# Mutating an antibody Fv against the NbdA GGDEF domain

The target was the GGDEF domain of the cyclic di-GMP phosphodiesterase NbdA from Pseudomonas aeruginosa.

Target sequence: KGLAVMFLDLDHFKRINDSLGHDSGDQLLKIVSERIRSVLRDSDVVARFAGDEFCVLADLTQDHEAHILSQRLMQKMKEPIALDGRTLVMTASVGVSLYPNDGEQCEELLKNAGLALHQSKACGRNNAQFFSR

Starting Fv, with each chain numbered sequentially: VH: QVQLVQSGAEVKKPGASVKVSCKASGYTFTSSDINWMRQAPGQGLEWMGWIIVKFDDPTYADKFQGRVTFTLDTSISTAYMELSRLRSDDTAVYYCARAEDEDEPFGQLAIWGQGTLVTVSS VL: DVVMTQSPLSLPVTLGQPASISCRSSQSLVRSSGYNVLHWYLQKPGQSPQLLIYEASNRFSGVPDRFSGSGSGTDFTLKISRVEAEDVGVYYCMQSLNGLITFGQGTKLEIK

All structures and outcomes here were predicted by computation, and none was verified by measurement.

## Heavy CDR3 and the light-chain loops

The first mutant carried P to Y at position 105 of the heavy chain, and its predicted affinity came out about level with the starting design. In CDR3, the proline had only grazed target R125. The tyrosine lay against target H12 and R125 and hydrogen-bonded to H12. Its acidic neighbours also shifted, with heavy D103 leaving target D9 and D52 for a salt bridge to R15. These attractive-looking changes brought no clear benefit, so the starting design remained the parent, the best design so far and the base for new mutants.

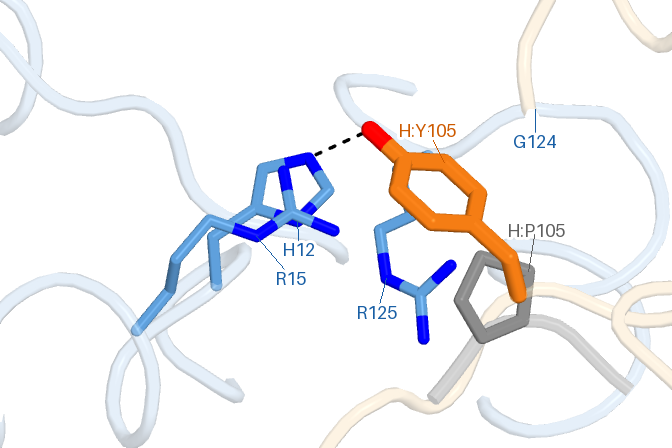
Heavy P to Y at position 105, with the old side chain in gray, the new one in orange, and target H12, R15, G124 and R125 in blue. Throughout, dashed lines are the polar contacts of just the one model drawn; some don't hold up in repeat predictions, and the text doesn't count them.

Changing S to Y at position 33 of the light chain likely disfavored complex formation. This CDR1 serine had hydrogen-bonded to the backbone of G124 in a target loop, whereas the mutant could not be placed reliably. Serine holds its hydroxyl close to the main chain, so the much longer tyrosine may have been a poor fit for such a close approach.

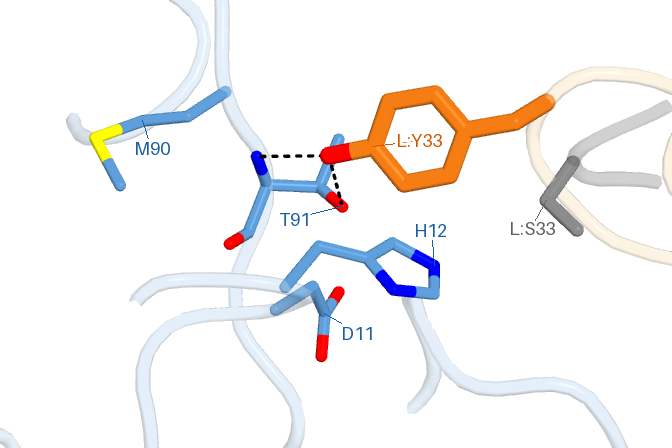
Light S to Y at position 33, with the old binder overlaid on the new pose, near target D11, H12, M90 and T91.

The binder bearing D to M at position 101, D to K at position 103 and F to L at position 106, all in heavy CDR3, was predicted to engage the target far less tightly than the parent. Heavy D101 had rested on target K14 and heavy F106 on target A122, while heavy D103 sat near the like-charged target D9 and D52. A lysine might have relieved that repulsion, but no dependable complex emerged. Losing negative charge near target K14 and R15 was a possible cause, though no single mutation could be blamed.

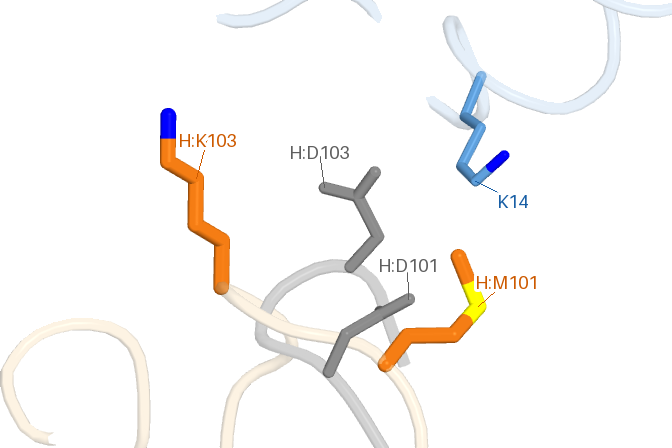
Heavy D to M at position 101 and D to K at position 103 near target K14, with the old binder overlaid on the new pose.

Predicted binding worsened with E to D at position 104 of the heavy chain. The glutamate had formed a salt bridge with target R15, and with aspartate the binding arrangement became uncertain. Aspartate keeps the charge but is a methylene shorter, which suggested that reach mattered at this CDR3 position.

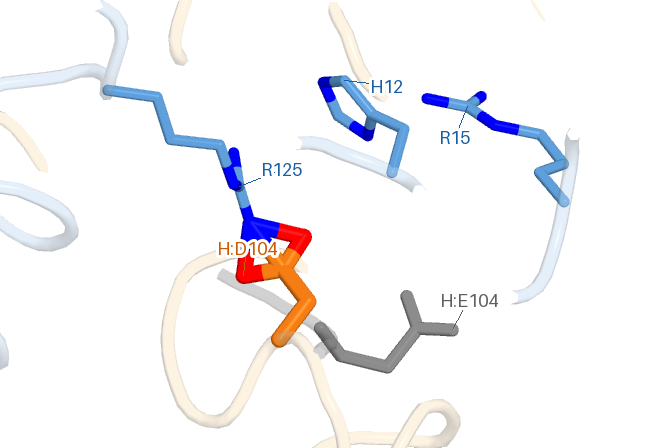
Heavy E to D at position 104, with target H12, R15 and R125.

For E to H at position 55 of the light chain, the affinity prediction pointed down. This CDR2 glutamate had only brushed target H12 and R15, and the mutant gave no trustworthy structure to compare. So faint a contact explained little, although the acid may have attracted target R15 from a distance. The starting design was still the parent.

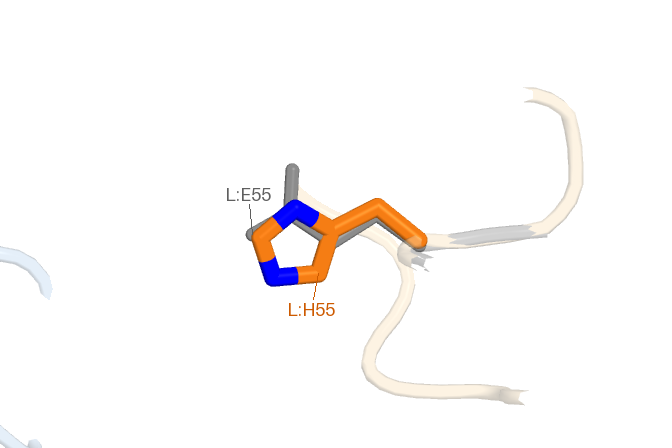
Light E to H at position 55, with the old binder overlaid on the new pose and no target residue close enough to draw.

## Heavy CDR2 and light CDR1

Combining heavy F to Y at position 55, heavy D to Y at position 57 and light R to S at position 31 likely favored complex formation. In heavy CDR2, F55 had lain against the helical target residues K111 and G114, and Y55 extended that contact to L115. Heavy D57 had touched target K111 and L115, while Y57 rested on L115 alone. Tyrosine can cover such a helix surface while leaving its hydroxyl available to water.

In light CDR1, R31 had leaned on target C123 and G124, whereas S31 hardly reached G124. Next door, light S32 gained a hydrogen bond to the backbone of target R125, and light Y35 lost its packing against target H12. Removing the bulky arginine may have let the loop settle differently, but the gain could only be assigned to the set. All three mutations were carried forward as the new parent.

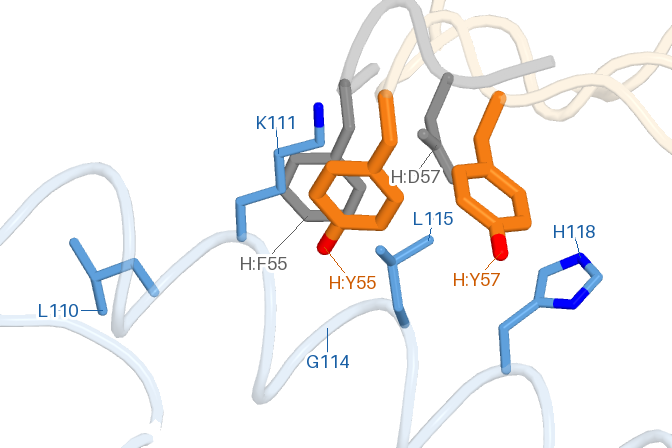
Heavy F to Y at position 55 and D to Y at position 57, with target L110, K111, G114, L115 and H118.

With S to N at position 32 of the light chain, the binder was expected to hold the target about as tightly as the parent did. The serine had hydrogen-bonded to the backbone of target C123, G124 and R125, and the asparagine kept only the bond to C123. New hydrogen bonds from heavy Y55, heavy D103 and light S33 to target K111, K14 and G124, respectively, may have compensated. The mutation was not kept.

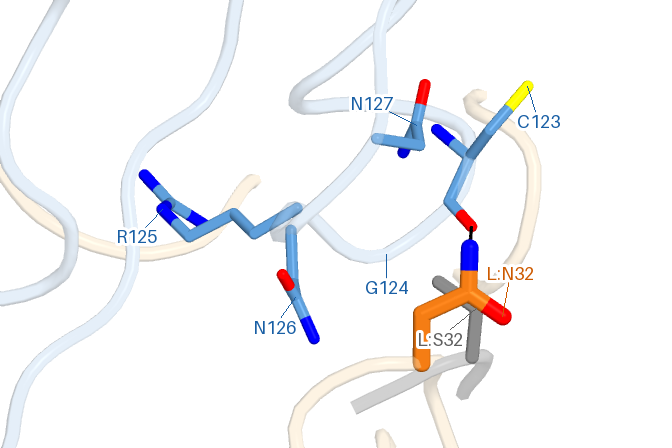
Light S to N at position 32, beside target C123, G124, R125, N126 and N127.

Modelled binding with heavy K to Y at position 54, heavy D to Q at position 103 and light Y to Q at position 35 worsened sharply. In the parent, heavy K54 had only skimmed target E53, and light Y35 had only skimmed target H12, G124 and R125. Heavy D103 had made a backbone hydrogen bond to target R125. The mutant had no reliable placement, and these modest contacts did not explain so large a loss or single out its source.

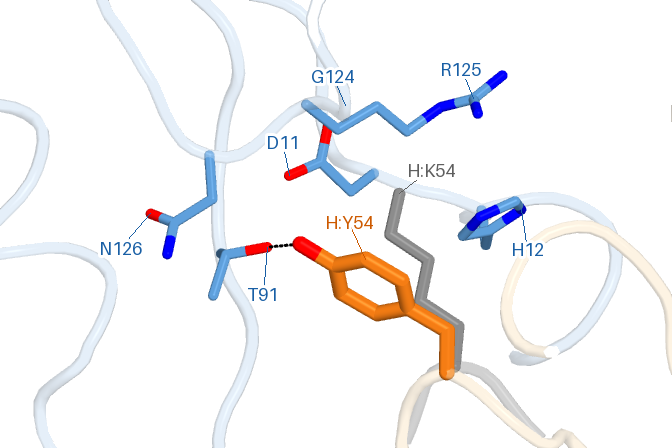
Heavy K to Y at position 54, with the old binder overlaid on the new pose and target D11, H12, T91, G124, R125 and N126 drawn.

## Around the target helix and its adjoining loop

A mutant with heavy F to P at position 106, light S to N at position 32 and light I to L at position 101 registered as roughly flat in predicted affinity. Heavy F106 had spread over target H118, K121 and A122, while proline touched only A122. Light N32 concentrated its hydrogen bonds and packing on target C123, giving up the serine's wider hold on the loop. Neither residue at light position 101, in CDR3, made steady contact. Heavy D101 and D103 gained salt bridges to target K14 and K121, and heavy E104 lost a hydrogen bond to target H12. The parent was retained.

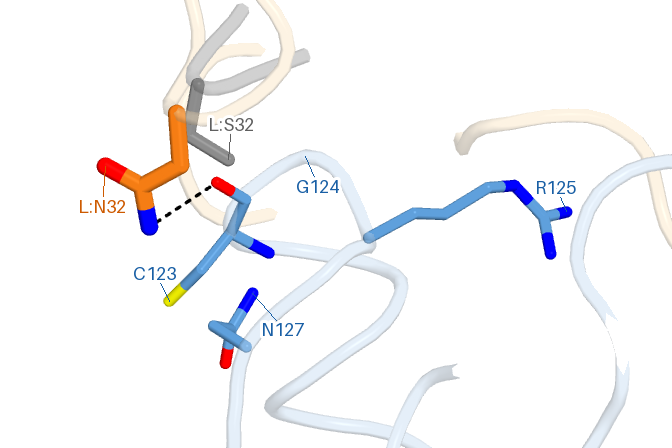
Light S to N at position 32 in the combined mutant, with target C123, G124, R125 and N127.

On its own, F to P at position 106 of the heavy chain likely left complex formation about unchanged. Contact again narrowed to target A122, and heavy D103 again paired with target K121, while hydrogen bonds from heavy E104 to target H12 and from light S32 to target R125 disappeared. The aromatic ring thus seemed dispensable despite its broad footprint. Proline was not carried forward.

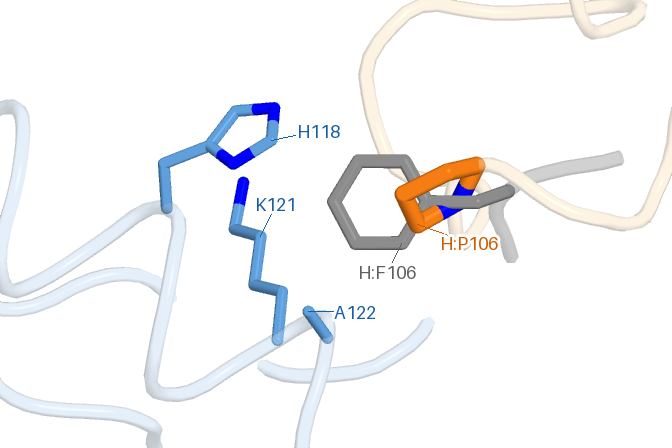
Heavy F to P at position 106, facing target H118, K121 and A122.

The binder bearing Y to M at position 57 of the heavy chain was computed to engage the target less tightly than the parent. Both side chains lay against target L115, so the local contacts did not account for the drop. A flexible methionine may have suited the site less well than a ring with a polar tip. Elsewhere, heavy D33 and W50 gained packing against target H118 and A122, while heavy E104 lost its hydrogen bond to target H12.

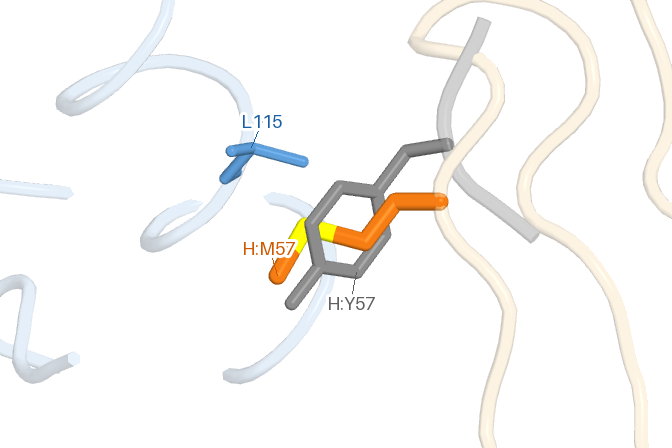
Heavy Y to M at position 57, next to target L115.

## The light framework and heavy CDR2

Predicted binding held with Y to Q at position 54 of the light chain. Neither the parent's tyrosine nor the glutamine made persistent contact from this framework position. Heavy E104 lost its links to target H12 and R15, and heavy P105 came to rest on target H118, so those particular links appeared replaceable. The parent stayed as it was.

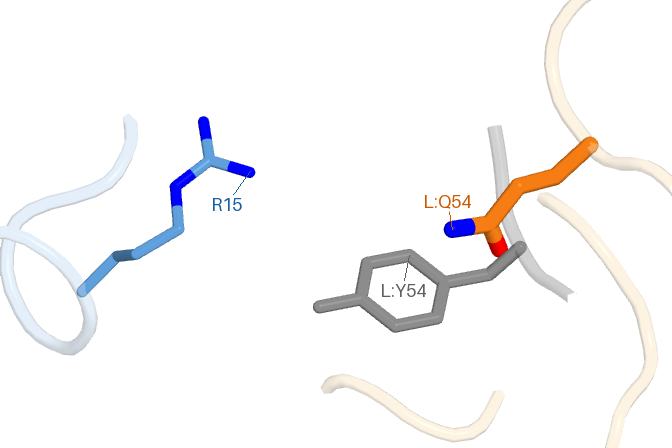
Light Y to Q at position 54, with target R15.

For Y to L at position 57 of the heavy chain, the affinity prediction fell steeply. Tyrosine had covered target L115, but the leucine mutant could not be positioned with confidence. Together with the methionine result, this suggested that hydrophobicity alone was not enough here, even opposite a target leucine.

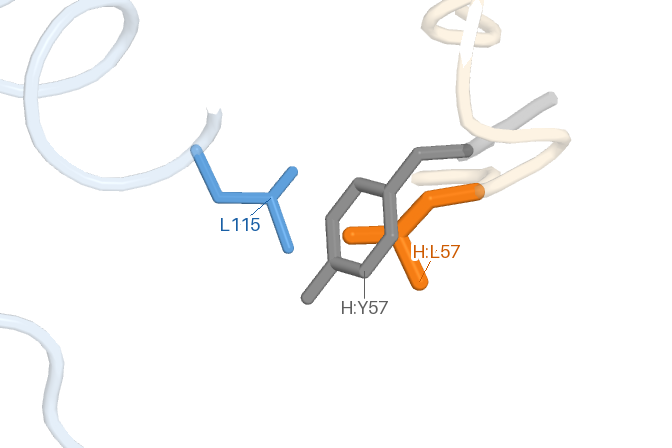
Heavy Y to L at position 57, with target L115.

## Light CDR1 and the helix-facing heavy loops

Changing S to N at position 31 of the light chain likely favored complex formation. Serine had scarcely reached target G124, and asparagine sat against it. Glycine leaves the target backbone exposed, and a slightly longer, neutral polar side chain plausibly filled the space beside it. This mutant became the parent.

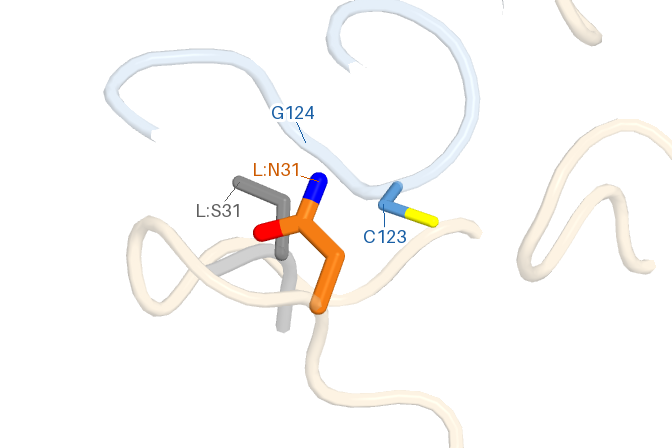
Light S to N at position 31, beside target C123 and G124.

The binder bearing F to A at position 106 of the heavy chain was predicted to grip the target more tightly than the parent. Alanine kept the contact with target A122 and gave up those with H118 and K121. Neighbouring heavy P105 took over that surface, and heavy E104 gained a salt bridge to target R125. Removing the ring may have let CDR3 seat better. Proline had also reduced the bulk without a gain, perhaps because it constrained the backbone or because its parent differed. The alanine was carried forward.

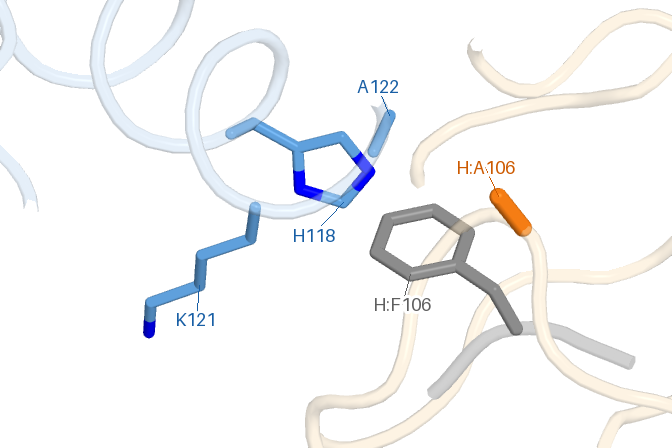
Heavy F to A at position 106, facing target H118, K121 and A122.

Computed binding with Y to D at position 57 of the heavy chain held about steady. Aspartate, the starting residue, touched target L115 as tyrosine had, and heavy E102 gained a salt bridge to target K14. An aromatic ring was therefore apparently not required in this parent, which cautioned against crediting heavy Y57 for the earlier combined gain. Aspartate and tyrosine both end in polar oxygen, unlike methionine and leucine, which might explain the pattern, though the contacts did not show it. Tyrosine was retained.

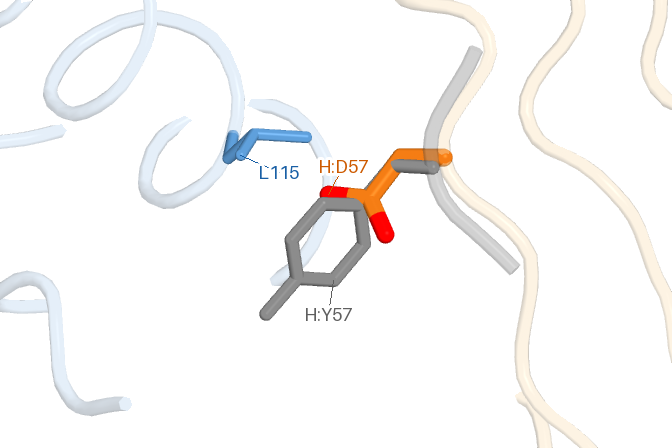
Heavy Y to D at position 57, next to target L115.

## The whole interface

The best design overall carried heavy F to Y at position 55, D to Y at position 57 and F to A at position 106, plus light R to N at position 31, reached by way of serine. It was predicted to bind far better than the start, with a confidently modelled interface.

Its sequence: VH: QVQLVQSGAEVKKPGASVKVSCKASGYTFTSSDINWMRQAPGQGLEWMGWIIVKYDYPTYADKFQGRVTFTLDTSISTAYMELSRLRSDDTAVYYCARAEDEDEPAGQLAIWGQGTLVTVSS VL: DVVMTQSPLSLPVTLGQPASISCRSSQSLVNSSGYNVLHWYLQKPGQSPQLLIYEASNRFSGVPDRFSGSGSGTDFTLKISRVEAEDVGVYYCMQSLNGLITFGQGTKLEIK

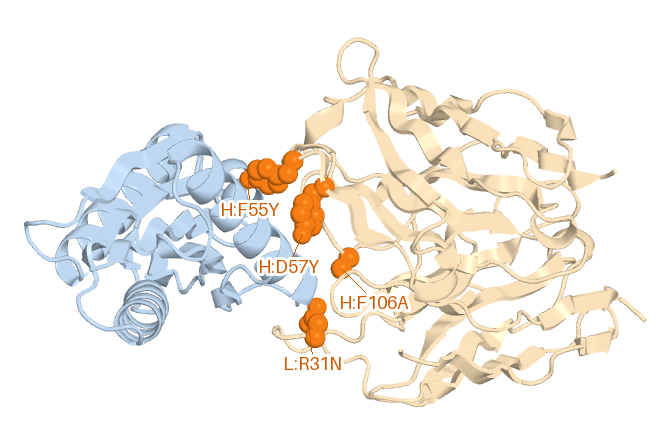
The whole final complex, with the target in pale blue, the binder in pale orange and the side chains that differ from the start as orange spheres.

The predictions favored a binder that covered the target helix and hydrogen-bonded to the loop after it. Heavy D33 bonded to target H118, with heavy W50 and I52 packed around it, while heavy Y55 covered target K111, G114 and L115. At heavy position 57, tyrosine or aspartate served. In heavy CDR3, the favored arrangement placed a small alanine at position 106 against target A122, heavy P105 along the helix, and the acids at heavy positions 103 and 104 opposite target K121 and R125. The target loop from C123 to N127 was best matched by compact polar side chains, namely light N31, S32 and S33.

The predictions argued against methionine or leucine at heavy position 57, a bulky tyrosine at light position 33, a shorter acid at heavy position 104 and histidine in place of light E55. Both combinations that replaced heavy D103 also fared very poorly, so although its role was never isolated, the predictions favored keeping heavy CDR3 acidic.